# Fitting a minibinder to a SirA family protein

The site on this bacterial SirA family protein poses a mixed chemical problem. Nonpolar side chains from a loop and neighboring helices lie beside lysines and acidic residues, so a binder must cover a greasy surface while leaving charges paired or in water. All structures here are computer models, and every binding outcome is predicted from them rather than measured.

Target sequence: MSKPKIIGPEQSWGARLERKWRSIPVARASAPRKVIDARGTFCPGPLMELIAAMKIAEVGDEIEVLSSDRGSASDIPEWIRKVGHELMSTSEQEGVWHVVVRKAK

Starting 84-residue minibinder: SPEFDEEEFRRLLDRLLEEGSRRALARVAMYIIRFYGSEEGPRVMRIFRRFREEYPERYRRVKRRLRPNWLDVLEFLEELAEEQ

Co-folded model of the target and the binder:
Amino acid sequence: MSKPKIIGPEQSWGARLERKWRSIPVARASAPRKVIDARGTFCPGPLMELIAAMKIAEVGDEIEVLSSDRGSASDIPEWIRKVGHELMSTSEQEGVWHVVVRKAK
Amino acid sequence: SPEFDEEEFRRLLDRLLEEGSRRALARVAMYIIRFYGSEEGPRVMRIFRRFREEYPERYRRVKRRLRPNWLDVLEFLEELAEEQ
């Protein structure tokens, strides 16, 4: 009789975010920045994904967050300012917020 | 964006224990991650850790009632709190 497999989805925030982050090319100064596609997630998803990405990013890395959540347009910049990272740009196109940040510390 | 308000945070935590709902957790989560990495971060995390220790049975009940993706959210917050 075979032992039952441990069936745990790799859907935990940590595992999901880690896989998403690893699959996105890491750019040097002029190459494409890392992109977190958080469209379709709700508060607090977009900021959580950014925080998870920041934990494994290098100082100087740029990260772009795509969010369909209106709150992200204020919450992400506020967090960036509070922690002391850099807000590179914020824009909105057809209900999608594009927030670009750079890890400063 | 407001400064850290400990009384407000405690009310959100109490509501999480009472409701055990996705909405209640989202508000707690947003409050915690809003301060993660800031000067207030360690204080926020300490309050969250003590809250879990003070109401362990009620906290455990909340975790059992959460859907898997929201349980993941809560466990991410626990990870952040253990770092600070």
């Amino acid at each position: 009789m075979s032992k039952p497999k441990i069936i745990g989805p790799e859907q935990s925030w940590g595992a999901r975010l880690e896989r998403k982050w690893r699959s996105i090319p890491v750019a040097r100064a002029s190459a494409p920045r890392k992109v977190i596609d958080a469209r379709g997630t709700f508060c607090p998803g977009p900021l959580m994904e950014l925080i998870a990405a920041m934990k494994i990013a290098e100082v100087g890395d740029e990260i772009e967050v795509l969010s369909s959540d209106r709150g992200s347009a204020s919450d992400i910049p506020e967090w960036i300012r509070k922690v002391g990272h850099e807000l590179m740009s914020t824009s909105e196109q057809e209900g999608v917020w594009h927030v670009v940040v750079r890890k400063a510390k | 964006s407001p400064e850290f308000d400990e009384e407000e945070f405690r009310r959100l935590l109490d509501r999480l224990l009472e409701e055990g709902s996705r909405r209640a957790l989202a508000r707690v989560a947003m409050y915690i991650i809003r301060f993660y990495g800031s000067e207030e971060g360690p204080r926020v995390m300490r309050i969250f850790r003590r809250f879990r220790e003070e109401y362990p049975e009620r906290y455990r009940r909340v975790k059992r009632r959460l859907r898997p993706n929201w349980l993941d959210v809560l466990e991410f917050l626990e990870e952040l709190a253990e770092e600070q």

Each candidate mutates the working design, the best binder so far, and is compared with it.

## The central patch and helix 5

The first candidate is Ile33→Phe + Asp72→Glu + Val73→Lys + Glu83→Asp. Binder Ile33, in helix 2, rests on target Pro44, Leu47, Met48 and Ile51. In helix 5, Asp72 contacts target Ser12 and Trp13, Val73 contacts Trp13 and Met48, and Glu83 forms a salt bridge with Lys55. Predicted affinity is far lower, and no reliable complex emerges. Crowding, buried charge or a shortened acid could each be responsible.

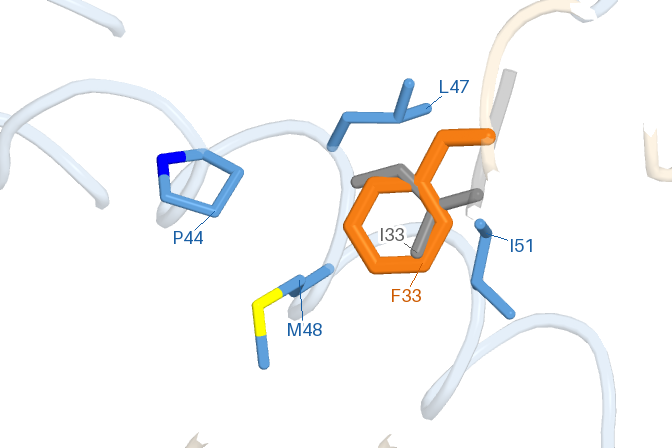
Ile33→Phe overlaid on the starting pose beside target Pro44, Leu47, Met48 and Ile51, with the old side chain gray, the new one orange and target residues blue. Here and below, any dashes link polar atoms that lie close in one sampled model; the text counts only contacts that most of the models share.

Leu80→Phe enlarges a helix 5 residue that only grazes target Lys55. The calculation strongly disfavors it and finds no dependable pose. There may be too little room for the ring.

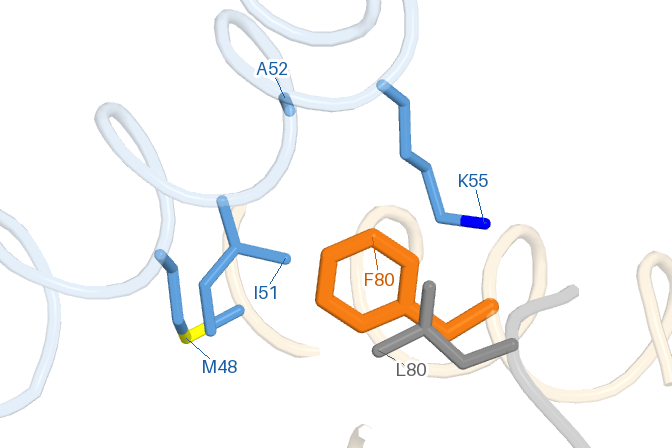
Leu80→Phe near target Met48, Ile51, Ala52 and Lys55.

Glu83→Lys reverses the charge on the binder's partner for target Lys55. It is predicted to bind much worse, with no settled placement. Repulsion between two lysines probably replaces the salt bridge.

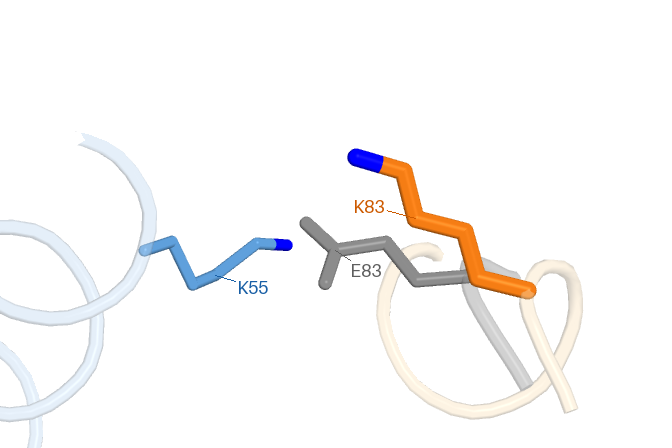
Glu83→Lys facing target Lys55.

## The loop after helix 2

Ser38→Thr adds a methyl group to a binder loop residue lying against target Lys82. Predicted affinity is higher, and Thr38 enters the working design. It keeps that contact, although binder Met30 leaves target Asp75 and Ile33 loses its backbone hydrogen bond to target Trp79. The contacts do not explain the gain; the methyl may add packing or steady the loop.

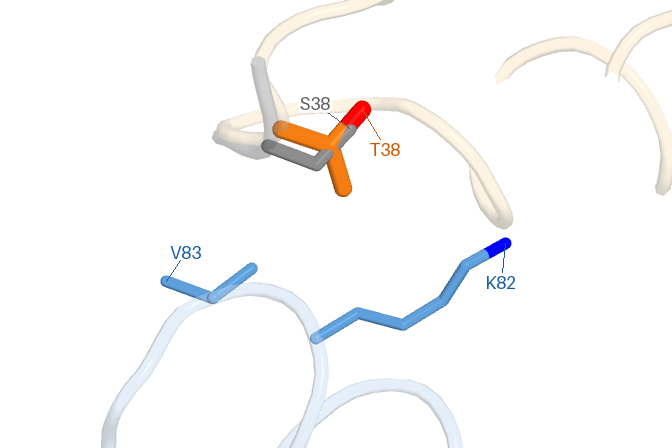
Ser38→Thr beside target Lys82 and Val83.

In Pro2→Gly + Tyr36→Pro, the original proline brushes target Glu78 and Lys82, while the tyrosine covers target Ile51 and hydrogen-bonds through its backbone to Trp79. The modelled interaction gets much weaker, and the pose is uncertain. Proline at 36 could distort the loop, though neither mutation is isolated.

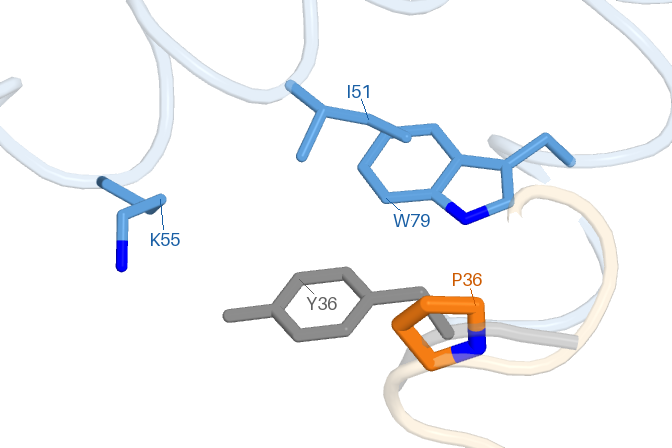
Tyr36→Pro overlaid on the earlier pose near target Ile51, Lys55 and Trp79.

## The faces of helices 2 and 5

Glu8→Arg + Ile33→Leu combines a helix 1 position lacking steady target contact with the residue on the central patch. This pair is expected to enhance affinity greatly, and both are kept. Leu33 covers the same four target residues and restores the bond to Trp79, while binder Met30 picks up target Leu47 and Asp75. Leucine's branching may seat helix 2 better, but Arg8, still without a partner, could contribute indirectly.

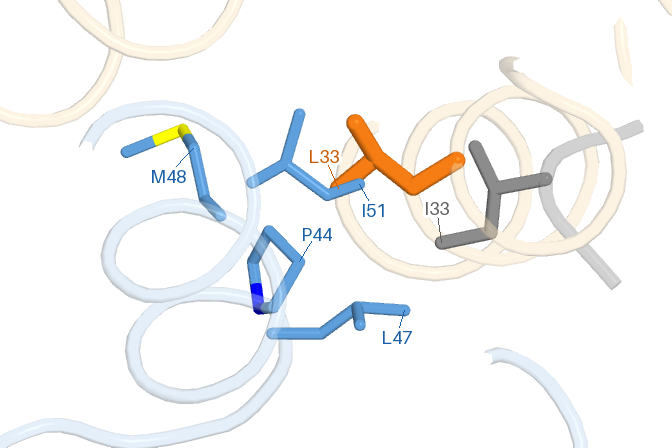
Ile33→Leu against target Pro44, Leu47, Met48 and Ile51.

Leu33→Glu + Glu79→Arg changes that central leucine and a helix 5 residue with no lasting target contact. The candidate is predicted to bind far worse and finds no convincing pose. Burying a carboxylate among hydrocarbons is the likely cost.

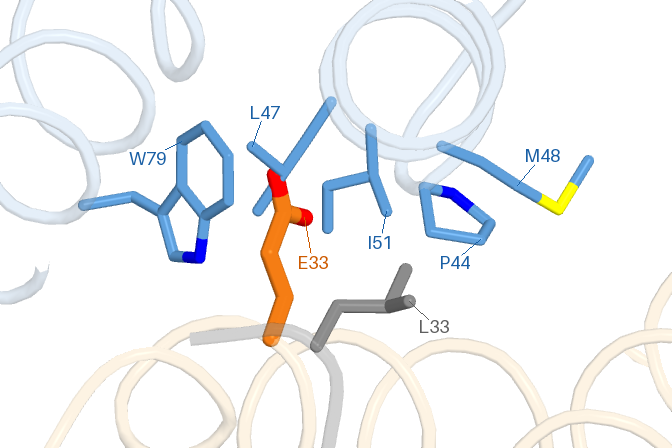
Leu33→Glu overlaid on the earlier pose among target Pro44, Leu47, Met48, Ile51 and Trp79.

Next comes Met30→Phe + Tyr36→Val + Phe76→Leu + Glu83→Ala. Binder Met30 spans target Cys43, Pro44, Leu47 and Asp75; Tyr36 meets Ile51 and Trp79; Phe76 covers Met48, Ile51 and Ala52; and Glu83 pairs with Lys55. Predicted affinity drops sharply, leaving the binder's position unresolved. Removing the salt bridge might suffice, but three packing residues also change.

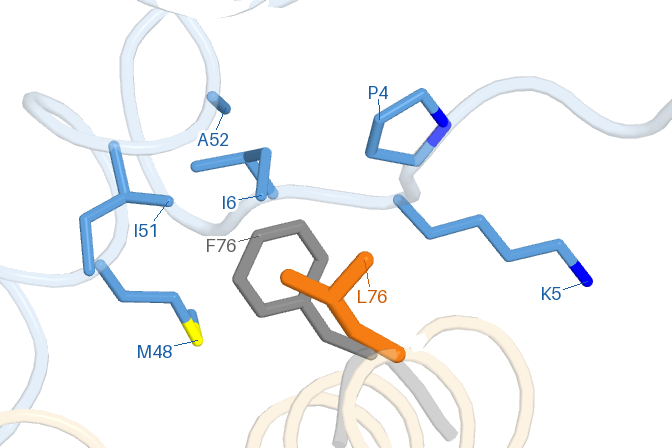
Phe76→Leu overlaid on the earlier pose near target Met48, Ile51 and Ala52.

Ala26→Leu + Leu33→Lys alters helix 2 where it touches target Cys43 and the central patch. The calculation heavily disfavors the pair, yielding no trustworthy complex. As with glutamate, charge at 33 may be poorly tolerated, and Leu26 may crowd the target's loop.

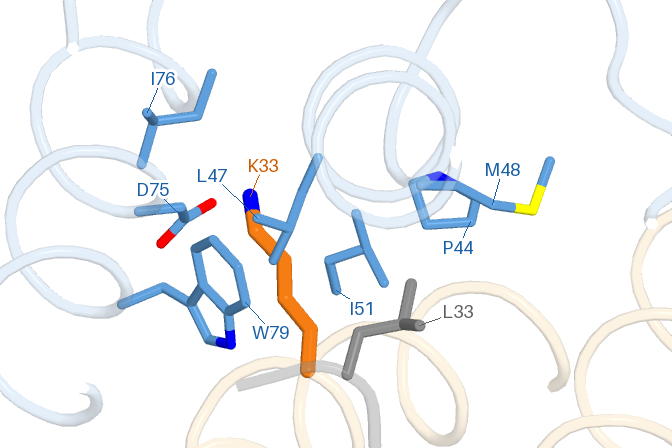
Leu33→Lys overlaid on the earlier pose among target Pro44, Leu47, Met48, Ile51 and Trp79.

In Ala26→Phe + Asp72→Ala + Val73→Leu + Glu79→Asp, binder Ala26 starts against target Cys43 and Val73 against Met48, while neither acid now has a steady partner. The modelled interaction becomes far weaker, with no credible arrangement. Enlarging two contact residues plausibly overfills the interface.

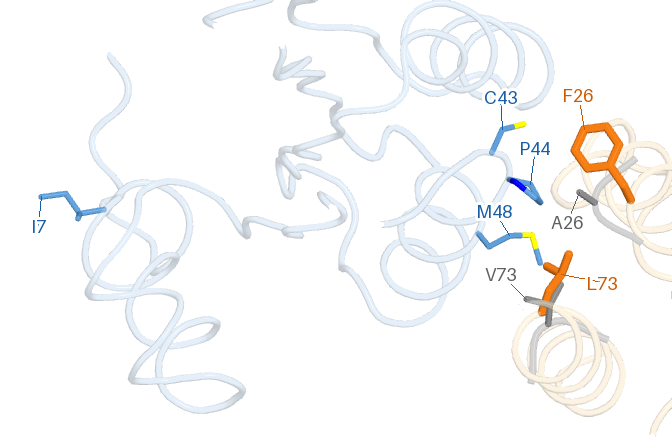
Val73→Leu and Ala26→Phe near target Ile7, Cys43, Pro44 and Met48.

Ala26→Glu + Phe76→Tyr replaces the alanine by target Cys43 and the ring over target Met48, Ile51 and Ala52. It is expected to reduce affinity severely, and the pose is again undetermined. Either polar group could be stranded against nonpolar surface.

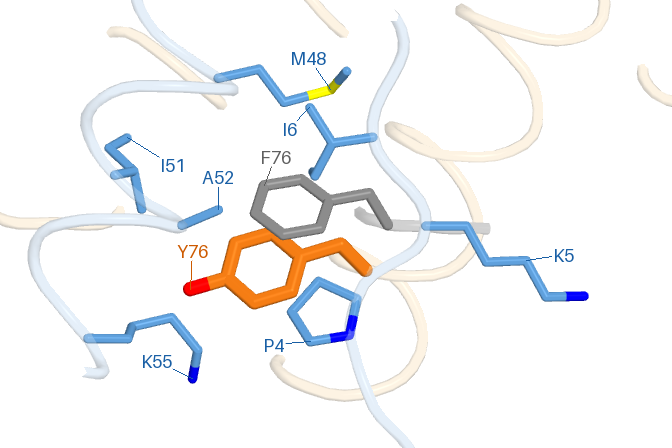
Phe76→Tyr overlaid on the earlier pose near target Met48, Ile51, Ala52 and Lys55.

Pro2→Gly + Arg34→Met changes two light contacts: the proline skims target Glu78 and Lys82, and the helix 2 arginine skims Leu47, Asp75 and Trp79. The candidate is predicted to bind better and becomes the working design. The pose shifts, with Met34 settling against target Asp75, Glu78, Trp79 and Lys82 and Gly2 making no steady contact. Methionine probably suits the indole and its neighbors' carbon stems, though credit cannot be separated. Gly2's presence here also points to Pro36 as the earlier liability.

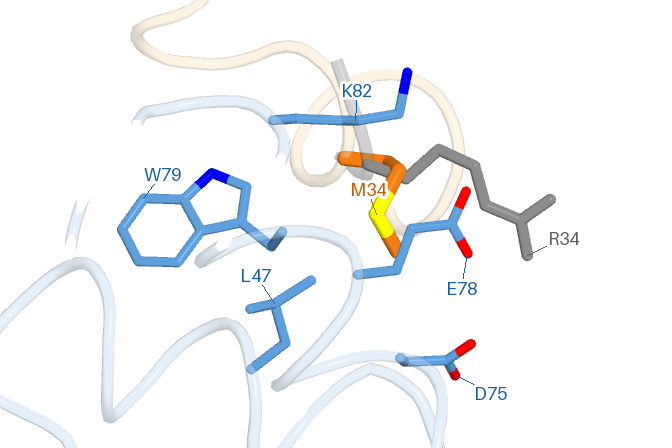
Arg34→Met near target Leu47, Asp75, Glu78, Trp79 and Lys82.

## Around the target's loop and beyond

Trp70→Glu removes a helix 5 ring from target Pro44. Predicted affinity is about the same, so the working design stands. Binder Glu70, Arg22, Ala26 and Val73 now meet target Phe42, while Leu33 loses target Pro44 and Met34 loses Lys82. These changes may cancel out.

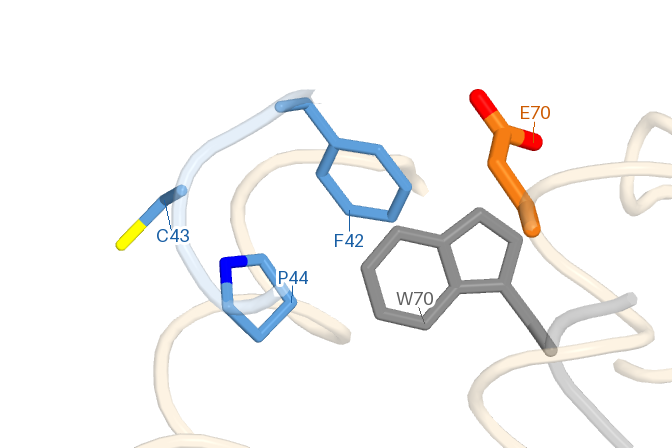
Trp70→Glu beside target Phe42, Cys43 and Pro44.

Phe51→Ala trims a binder helix 3 residue with no steady target contact. The calculation is essentially indifferent, and the mutation is not kept. Alanine makes no contact either, consistent with a position outside the interface.

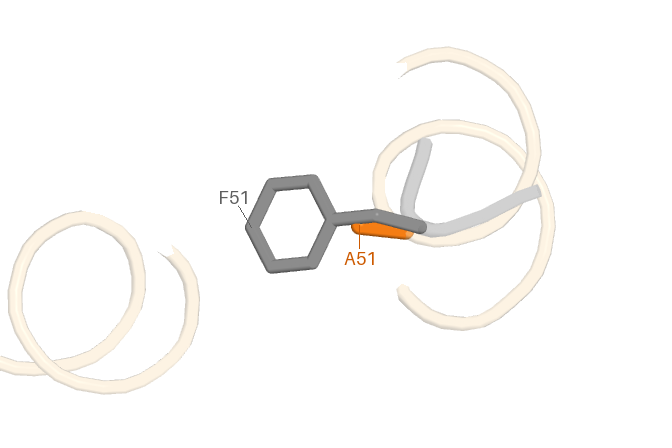
Phe51→Ala, with no target residue close enough to draw.

Ala26→Ser adds a hydroxyl where alanine now only brushes target Cys43 and Pro44. The modelled interaction is about as strong as before, and Ala26 stays. Serine hydrogen-bonds to the backbone of target Cys43, but binder Met30 loses its contact there, perhaps offsetting the new bond.

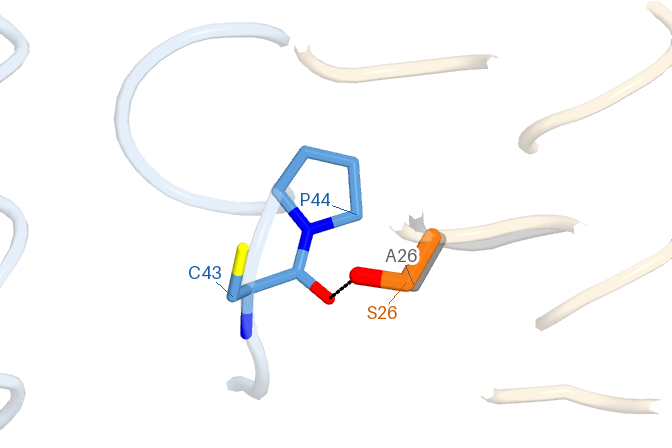
Ala26→Ser beside target Cys43 and Pro44.

In Ala29→Ser + Tyr36→Gln + Leu80→His + Glu83→Leu, binder Ala29 begins on target Pro44, Tyr36 on Ile51 and Trp79, and both Leu80 and Glu83 on Lys55. Predicted affinity is much lower. Ser29 and Gln36 keep their predecessors' contacts, and His80 hydrogen-bonds to target Lys55. However, the salt bridge disappears, the pose shifts, binder Phe76 leaves target Ile51 and Ala52, and Met30 leaves Cys43. The new bond apparently cannot repay those losses.

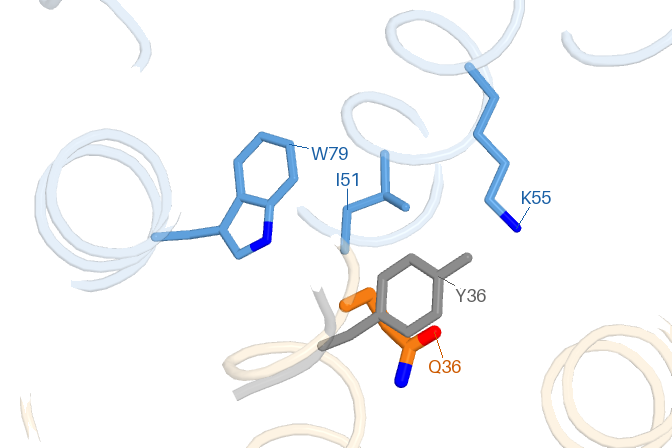
Tyr36→Gln near target Ile51, Lys55 and Trp79.

Phe9→Leu + Ala26→Ser + Trp70→Glu + Asp72→Glu combines the alanine by target Cys43 and the tryptophan on Pro44 with two residues lacking steady contacts. The calculation favors it, and all four are kept. Ser26 bonds to the backbone of target Cys43, and binder Glu70, Arg22, Asn69 and Val73 gather on target Phe42. Glu72 grazes target Met48, Leu9 remains out of contact, and Leu33 loses target Leu47. Ser26 and Glu70 are each neutral alone, so the gain may reflect their cooperation or the other two mutations.

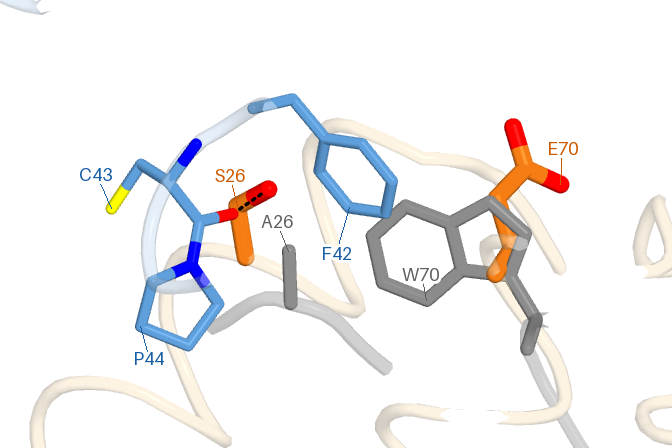
Ala26→Ser and Trp70→Glu beside target Phe42, Cys43 and Pro44.

## What the target wants

This candidate is the best overall, with a confidently modelled interface and predicted affinity far above the start.

Final sequence: SGEFDEERLRRLLDRLLEEGSRRALSRVAMYILMFYGTEEGPRVMRIFRRFREEYPERYRRVKRRLRPNELEVLEFLEELAEEQ

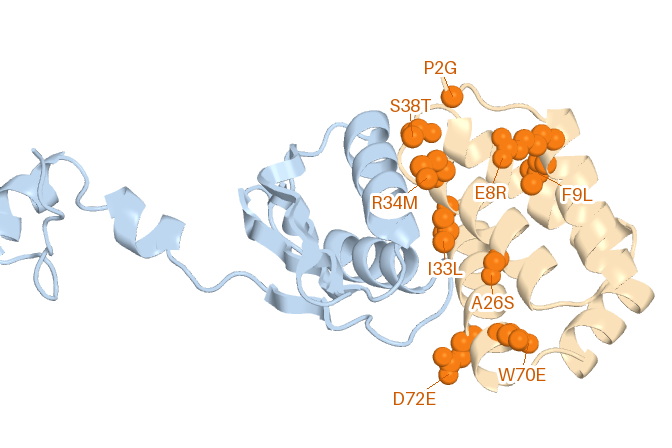
The final complex, with the target pale blue, the binder pale orange and side chains that differ from the start as orange spheres.

The predictions favor a closely fitted nonpolar center: binder Ala29, Met30, Leu33, Tyr36, Val73 and Phe76 over target Pro44, Leu47, Met48, Ile51 and Ala52. Target Trp79 takes backbone hydrogen bonds from binder positions 33 and 36, with flexible, uncharged Met34 alongside. At the edges, the models favor glutamate at binder position 83 for target Lys55 and threonine at 38 against target Lys82 and Val83. A small alanine or serine at 26 fits beside target Cys43, while position 70 accepts tryptophan or glutamate.

The clearest changes to avoid, each disfavored by the calculation on its own, are lysine at binder position 83 and phenylalanine at 80. Charge at 33 or 73, larger residues at 26, proline at 36 and replacements for Phe76 also look risky, although they appear only alongside other mutations.